# Design review: a nanobody against an Lrp/AsnC family regulator

The starting design was a 125-residue nanobody set against a helix, a loop and a strand of its target, an Lrp/AsnC family transcriptional regulator from Alphaproteobacteria (possibly one domain of it). Binding was never measured, and every structure and outcome here came from a prediction model.

Target: MIKGIIEGYSLRLTPSYSENQVQAHLLVTLGPKYTASVQSLLRRIPEVRTIYSVSGNFDMIVMVEACSIKRLDAVIDEVGALDGVERTLSSLFLSTRLNR

Starting design: QVQLQESGGGLVQAGGSLRLSCAASGRYFSIHAMGWFRQAPGKEREFVAAIYISTGYTKYVDSVKGRFTISRDNSKNTVYLEMNSLKPEDTAVYYCGAKADRDRSVQKDHYYDYWGQGTQVTVSS

This is the structural model for those sequences.
């Protein structure tokens, strides 16, 4: 549900557009048998919006949103510090080039 | 090259306190995190605490939570470990480490690129 759409000639859209949210994804590698515990800990972090289980060289993709780059940095460090997290690799989203 | 110098170790009675310091110096360095590890005789080096230099986020091993506090003074390139309510089982050589790599765990000693010489902490009963 998009909130914040004001009028047909006003283009201020959802809070995510108007609140200067910064977004990143984190590729996360876990130690053996830590999947359930890390997922539980991640759910406590408000800036963690989506968790994907993935195959390949990483175990999860964690999508994060924060109110500032400073806050996003702290969240990335918090995720990297969770018991059972062996590696993180983050990419900051700069702009949306296509959204279908 | 980064050089790390620990100080502040010594002999203290159980229940006492010590403050360790680790000063980082060097011609050129980029440090993501600094941490404290300890090694008692006959044991492997174990993680104690770490601090992420730019964000200030901290991590502790469970056995020291509530008793030890890691902090930083970026103007002096120094990290501190304030150790309170010390127990005999805290007796060890304490090592300061620094890591440049953000991508790897702060809790594993083999991911740290630079090490100090260590400082002895002895807690007597």

Numbering is sequential along each chain and follows no antibody scheme. The binder's CDR2 lay along the target's acidic helix, D73 to A81, through Y52, T55 and Y57, while K59 reached target D83 in the following loop. In CDR3, R102 paired with target D73 and D77, and K108 with target E86. Binder D103 and S105 made backbone hydrogen bonds to the target strand, E86 to L89.

Each mutant was made from the best design so far, called the parent, and compared with it. All changes were in the binder.

## 1. R102F

R102 formed salt bridges with target D73 and D77, hydrogen-bonded to the D73 backbone and rested against I76. With R102F, predicted binding worsened sharply, and the model found no reliable placement for the binder. Phenylalanine has neither charge nor hydrogen-bond donors in its side chain, so it probably left both aspartates without their partner.

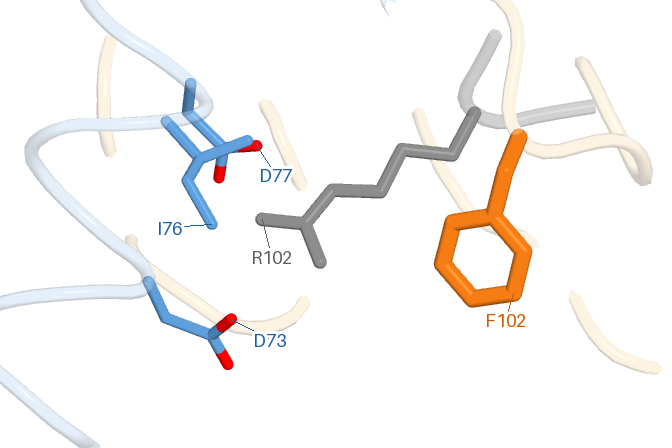
R102F overlaid on the parent's pose near target D73, I76 and D77, with the old side chain gray, the new one orange and target residues blue. Dashes in these pictures mark polar contacts in a single prediction; the text goes by what most predictions agree on, which may be fewer bonds.

## 2. D103Y+K108I

D103 made a backbone hydrogen bond with target T88 and touched L89, while K108 paired with target E86. After D103Y+K108I, the modelled interface was plausibly as stable as before. Y103 kept the backbone bond and lay against target R87 and L89, and binder R104 also settled against R87. I108 made no lasting contact. The added packing may have offset the lost salt bridge, but the mutant was not kept.

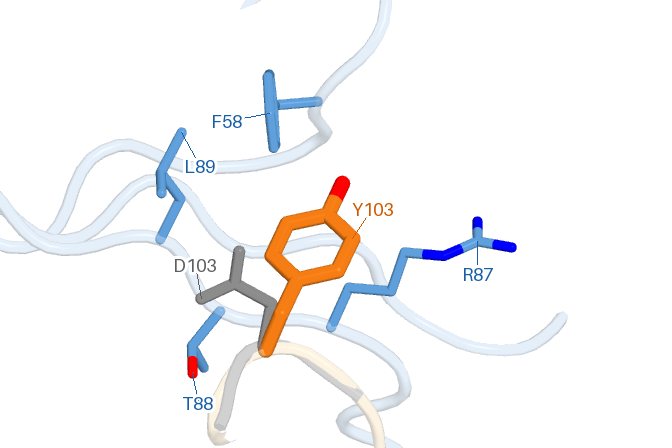
D103Y with target F58, R87, T88 and L89.

## 3. Y57D+D103S

Y57 lay across target D77, E78 and A81, and D103 met the target strand at T88 and L89. Following Y57D+D103S, the complex showed severely impaired binding in the prediction, with no trustworthy pose. The changes were not separated, but position 57 was the likelier culprit: it lost its tyrosine and gained an acid beside two target acids, whereas serine could still offer a backbone bond at 103.

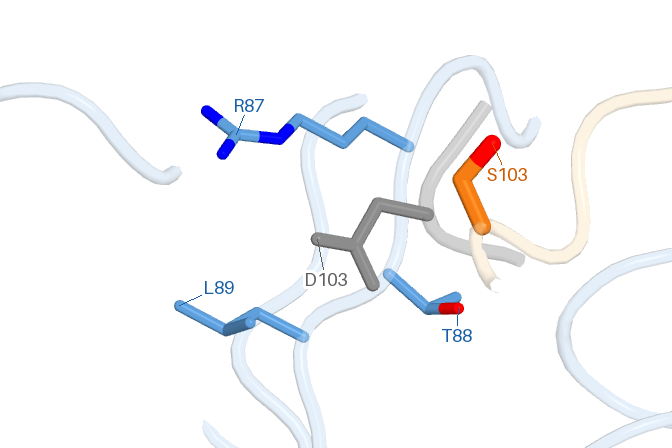
D103S overlaid on the parent's pose, with target R87, T88 and L89.

## 4. Y57K

This mutant changed only Y57, the ring covering target D77, E78 and A81. Following Y57K, the target was predicted to be bound far worse than by the parent, and the binder's position became uncertain. Lysine might seem a natural partner for an acidic helix, but opposite charge evidently could not replace the tyrosine's particular shape and chemistry.

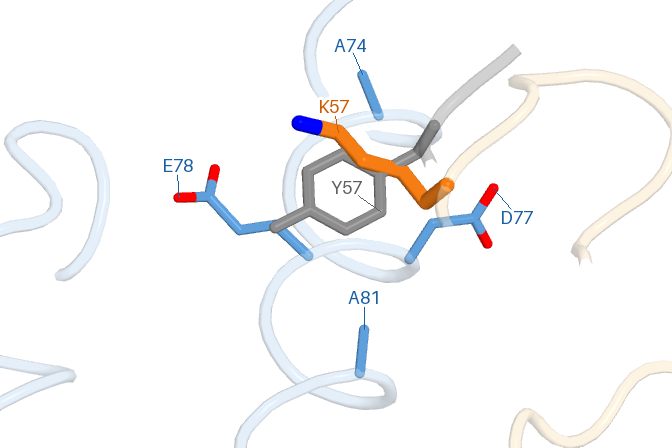
Y57K with target A74, D77, E78 and A81.

## 5. Y57E+R102K

Both old residues touched target D77, with Y57 also reaching E78 and A81, and R102 reaching D73 and I76. Computed binding with Y57E+R102K fell steeply, leaving no dependable pose. Lysine kept the charge at 102 but lacked arginine's broad, multi-donor tip. Since losing Y57 could explain the result by itself, this mutant did not establish whether lysine could serve there.

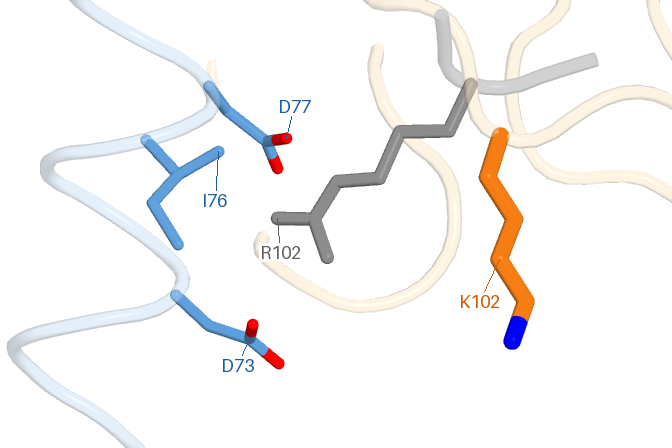
R102K overlaid on the parent's pose, with target D73, I76 and D77.

## 6. T55V+Y57N+D103S

T55 sat against target D73, A74 and D77 and hydrogen-bonded to D77. Y57 covered the next stretch of helix, and D103 bonded to the target T88 backbone. After T55V+Y57N+D103S, the predicted interface was plausibly far less stable, and no convincing complex emerged. Valine removed a hydroxyl and asparagine removed a ring, which may have weakened two neighboring holds on the helix. No single change could be blamed.

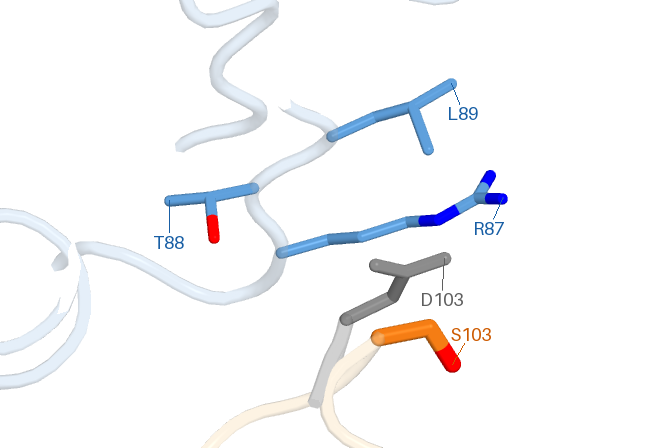
D103S superimposed on the parent's pose beside target R87, T88 and L89.

## 7. T55R+R104Y+Q107G

T55 hydrogen-bonded to target D77, R104 sat near the like charge of target R87, and Q107 bonded to the target A81 backbone. Following T55R+R104Y+Q107G, the modelled complex showed heavily impaired binding and could not be placed with confidence. Arginine may have been too bulky for the threonine's site, and glycine may have loosened CDR3. Any benefit from removing the charge at 104 was hidden.

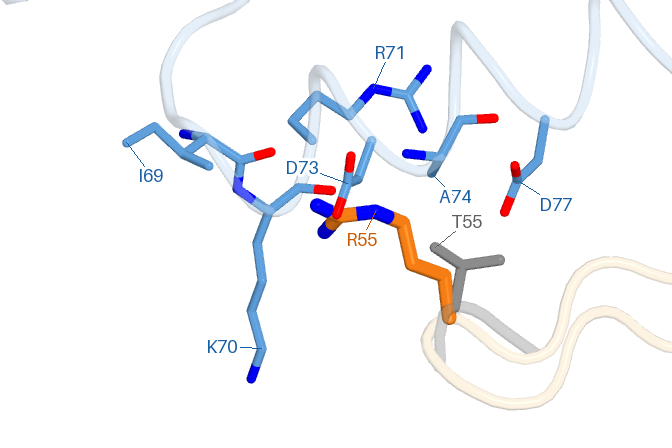
T55R overlaid on the parent's pose, with target K70, R71, D73, A74 and D77.

## 8. Q107E

Q107 hydrogen-bonded to the backbone of target A81, where the helix ends. Following Q107E, the target was expected to be bound worse than by the parent. E107 held no stable contact. Glutamate is almost the same shape as glutamine, so the likely problem was a negative charge brought close to target D83 and a backbone carbonyl.

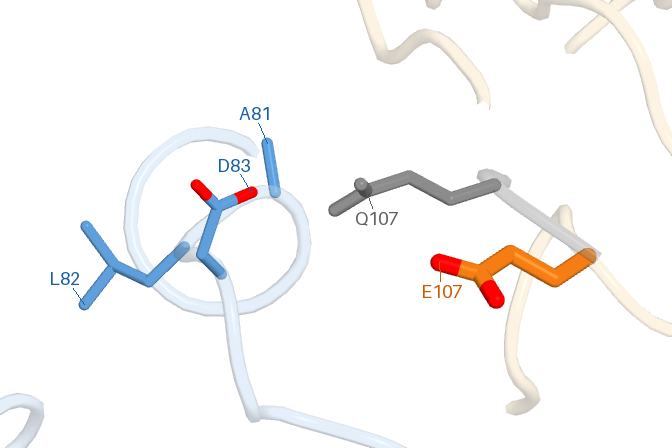
Q107E with target A81, L82 and D83.

## 9. Y52W+R102Y

Y52 rested on target D77 and A81, and R102 bridged target D73 and D77. Predicted binding with Y52W+R102Y worsened. W52 kept the old contacts and added target G80, but Y102 only grazed target S90. Binder R104 took over the salt bridges to D73 and D77 and the contact with I76. That swap suggested the site favored an arginine, although the cost could not be divided between the two changes.

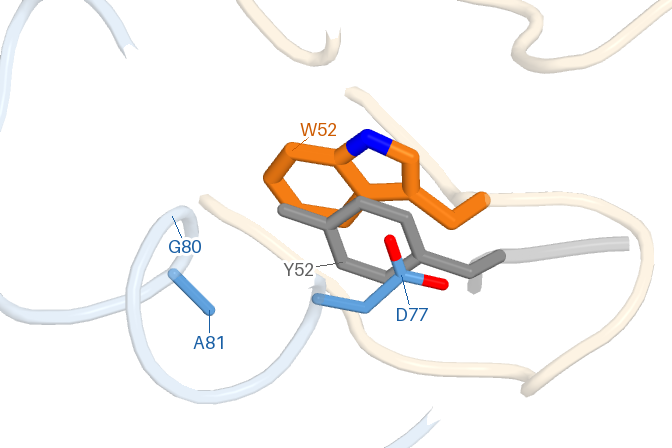
Y52W with target D77, G80 and A81.

## 10. Y57W

Here the tyrosine over target D77, E78 and A81 gave way to a larger aromatic residue. After Y57W, the interface was plausibly less stable in the model. W57 touched the same residues, but CDR3 rearranged: R102 lost its hold on target I76 and D77, while R104 moved against both and paired with D73. The bigger ring may have fitted differently enough to disturb the neighboring loop.

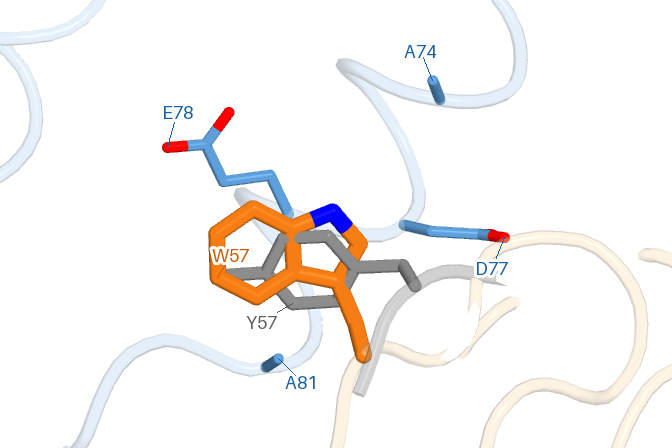
Y57W with target A74, D77, E78 and A81.

## 11. A100E

A100, in CDR3, had no persistent contact with the target. Following A100E, the complex showed impaired predicted binding. E100 stayed off the target too, yet R102 again lost target I76 and its salt bridge to D77, as R104 moved onto D73 and I76. The effect was presumably indirect, perhaps because the new acid altered how the loop held its arginines.

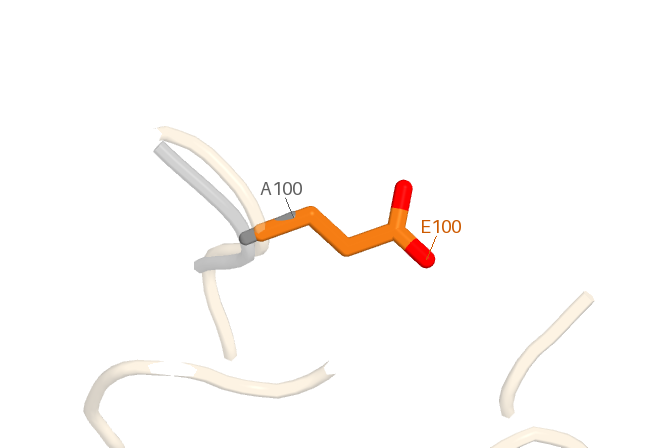
A100E with the parent overlaid on the mutant's pose, and no target residue close enough to draw.

## 12. K59E+R102Y

K59 touched target A81, hydrogen-bonded to its backbone and paired with target D83, while R102 engaged target D73 and D77. Following K59E+R102Y, the target was predicted to be bound much worse than by the parent, with no settled pose. Two positive charges had been withdrawn from an acidic surface and a negative one added. R102Y had been less costly alongside Y52W, which hinted that the charge reversal at 59 contributed.

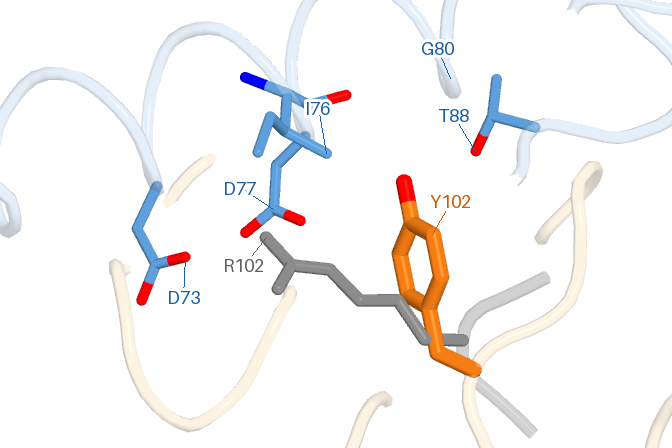
R102Y overlaid on the parent's pose, with target D73, I76, D77, G80 and T88.

## 13. V106P

V106 made no regular target contact, though it lay between two CDR3 residues that did, S105 and Q107. With V106P, predicted binding improved. P106 nestled against target A81, a small nonpolar surface suited to its ring. Proline also restricts the backbone and may have steadied the loop in its bound shape. This mutant became the parent.

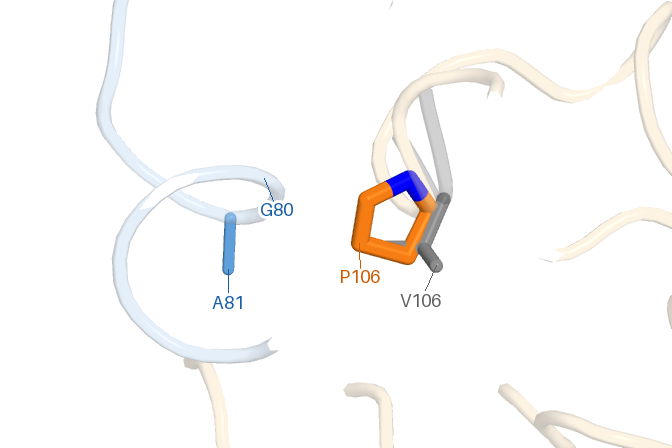
V106P with target G80 and A81.

## 14. Y57F

This change removed only the hydroxyl from Y57, which lay on target D77, E78 and A81. After Y57F, the computed interface was plausibly much less stable. F57 still touched all of those residues, so the contacts did not explain the loss. The hydroxyl may have suited the acidic surroundings, but no specific hydrogen bond supported that idea.

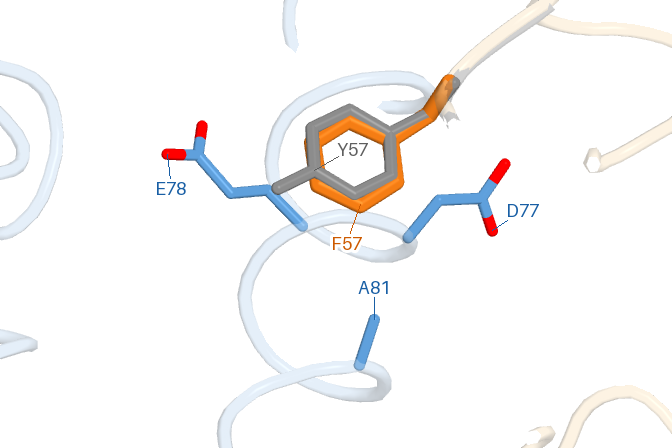
Y57F with target D77, E78 and A81.

## 15. Y52N+Y57H+Y111I

Y52 and Y57 shared target D77 and A81, while Y111 in CDR3 just brushed target E86. Following Y52N+Y57H+Y111I, predicted binding was badly impaired, and the model could not settle on a complex. Both CDR2 tyrosines had become smaller residues, probably leaving the helix poorly covered. Given the earlier results at 57, this said little about 52 or 111 individually.

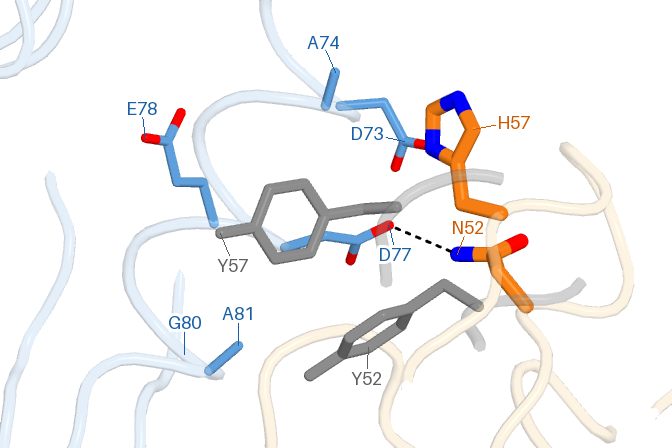
Y57H and Y52N with target D73, A74, D77, E78, G80 and A81.

## 16. R104L+Q107L

In the current parent, R104 lay against target R87 despite their like charges, and Q107 hydrogen-bonded to target D83 and the A81 backbone. Following R104L+Q107L, the target was predicted to be bound better than by the parent. L104 stayed against R87 and L107 rested on D83, although Y57 lost touch with A81 and K59 lost its salt bridge to D83.

Leucine at 104 plausibly kept the packing without the repulsion, and Q107's hydrogen bonds appeared replaceable by nonpolar contact. Neither change was tested alone, and both were carried forward.

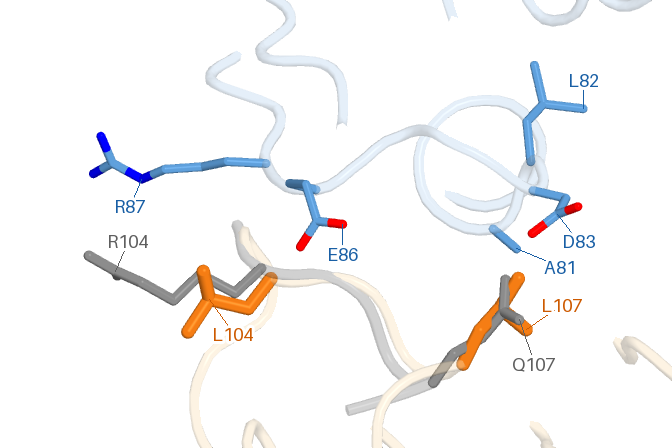
Q107L and R104L with target A81, L82, D83, E86 and R87.

## 17. T55A

T55 fitted against target D73, A74 and D77, with a hydrogen bond to D77. Modelled binding with T55A worsened. A55 touched only A74. This single change suggested that the threonine mattered for its hydroxyl, its snug fit or both, and the parent was retained.

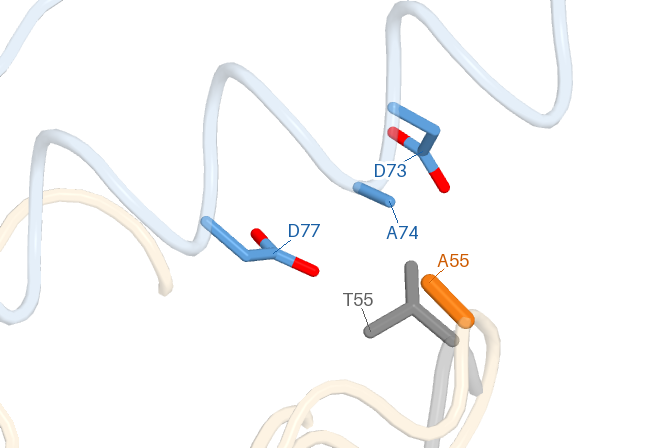
T55A with target D73, A74 and D77.

## 18. H32Q+D103S+K108R

H32, in CDR1, had no consistent target contact. D103 lay against target T88 and L89 with a backbone bond to T88, and K108 paired with target E86. After H32Q+D103S+K108R, the predicted interface was plausibly more stable. Q32 remained off the target, and S103 kept the backbone bond while giving up the packing. R108 formed salt bridges with both target D83 and E86, and T55 lost its packing on D77 but still hydrogen-bonded to it.

Arginine's reach across both acids was the most visible gain, though no mutant isolated it. D103S had appeared in two much poorer mutants, probably dragged down by their other changes. All three changes were kept.

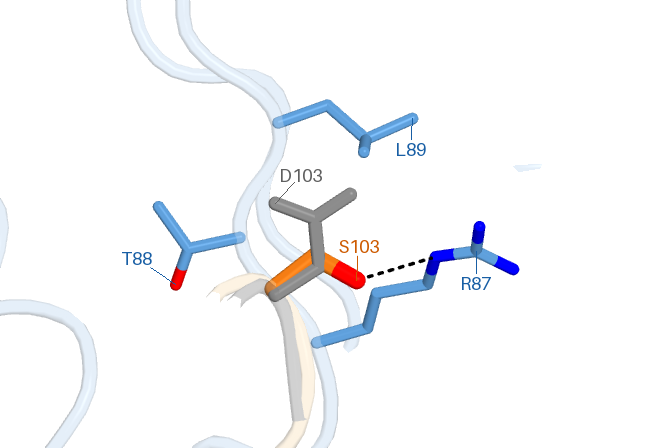
D103S with target R87, T88 and L89.

## The final design

The best design overall carried H32Q+D103S+R104L+V106P+Q107L+K108R. It was predicted to bind far better than the start, with a confidently modelled interface.

Final design: QVQLQESGGGLVQAGGSLRLSCAASGRYFSIQAMGWFRQAPGKEREFVAAIYISTGYTKYVDSVKGRFTISRDNSKNTVYLEMNSLKPEDTAVYYCGAKADRSLSPLRDHYYDYWGQGTQVTVSS

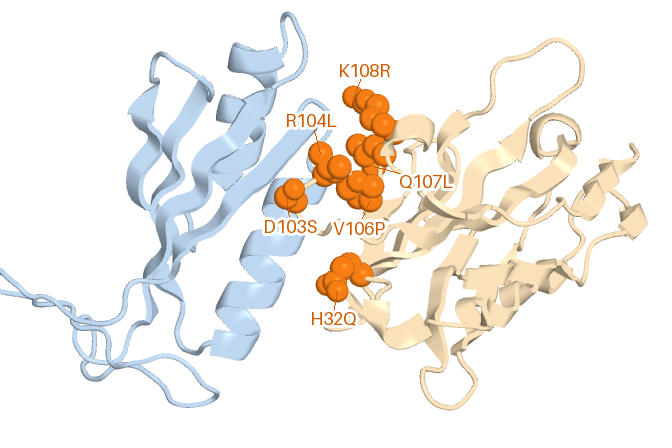
The whole final complex, with the target pale blue, the binder pale orange and side chains that differ from the start as orange spheres.

## What this target wants

Along the target's acidic helix, the predictions favored the original residues: arginine at binder 102 for target D73 and D77, threonine at 55 for a hydrogen bond to D77, and tyrosine at 57 over D77 and E78. Every mutant that replaced Y57 fared worse, even with another aromatic residue. Y52 and K59 also held the helix, but were only tested in combinations.

Along the target's loop and strand, the predictions favored backbone bonds from binder 103 and 105 to target T88 and E86, with some freedom of side chain at 103. Proline suited 106, against target A81. As parts of combined changes, leucines suited 104 and 107, against target R87 and D83, and arginine suited 108, between target D83 and E86. Binder Y111 added a hydrogen bond to E86.

The predictions argued against new acids at binder 100 and 107, and probably 59, and against aromatic replacements for R102. They also cautioned against adding positive charge simply because the target is acidic, since lysine did not stand in for the tyrosine at 57.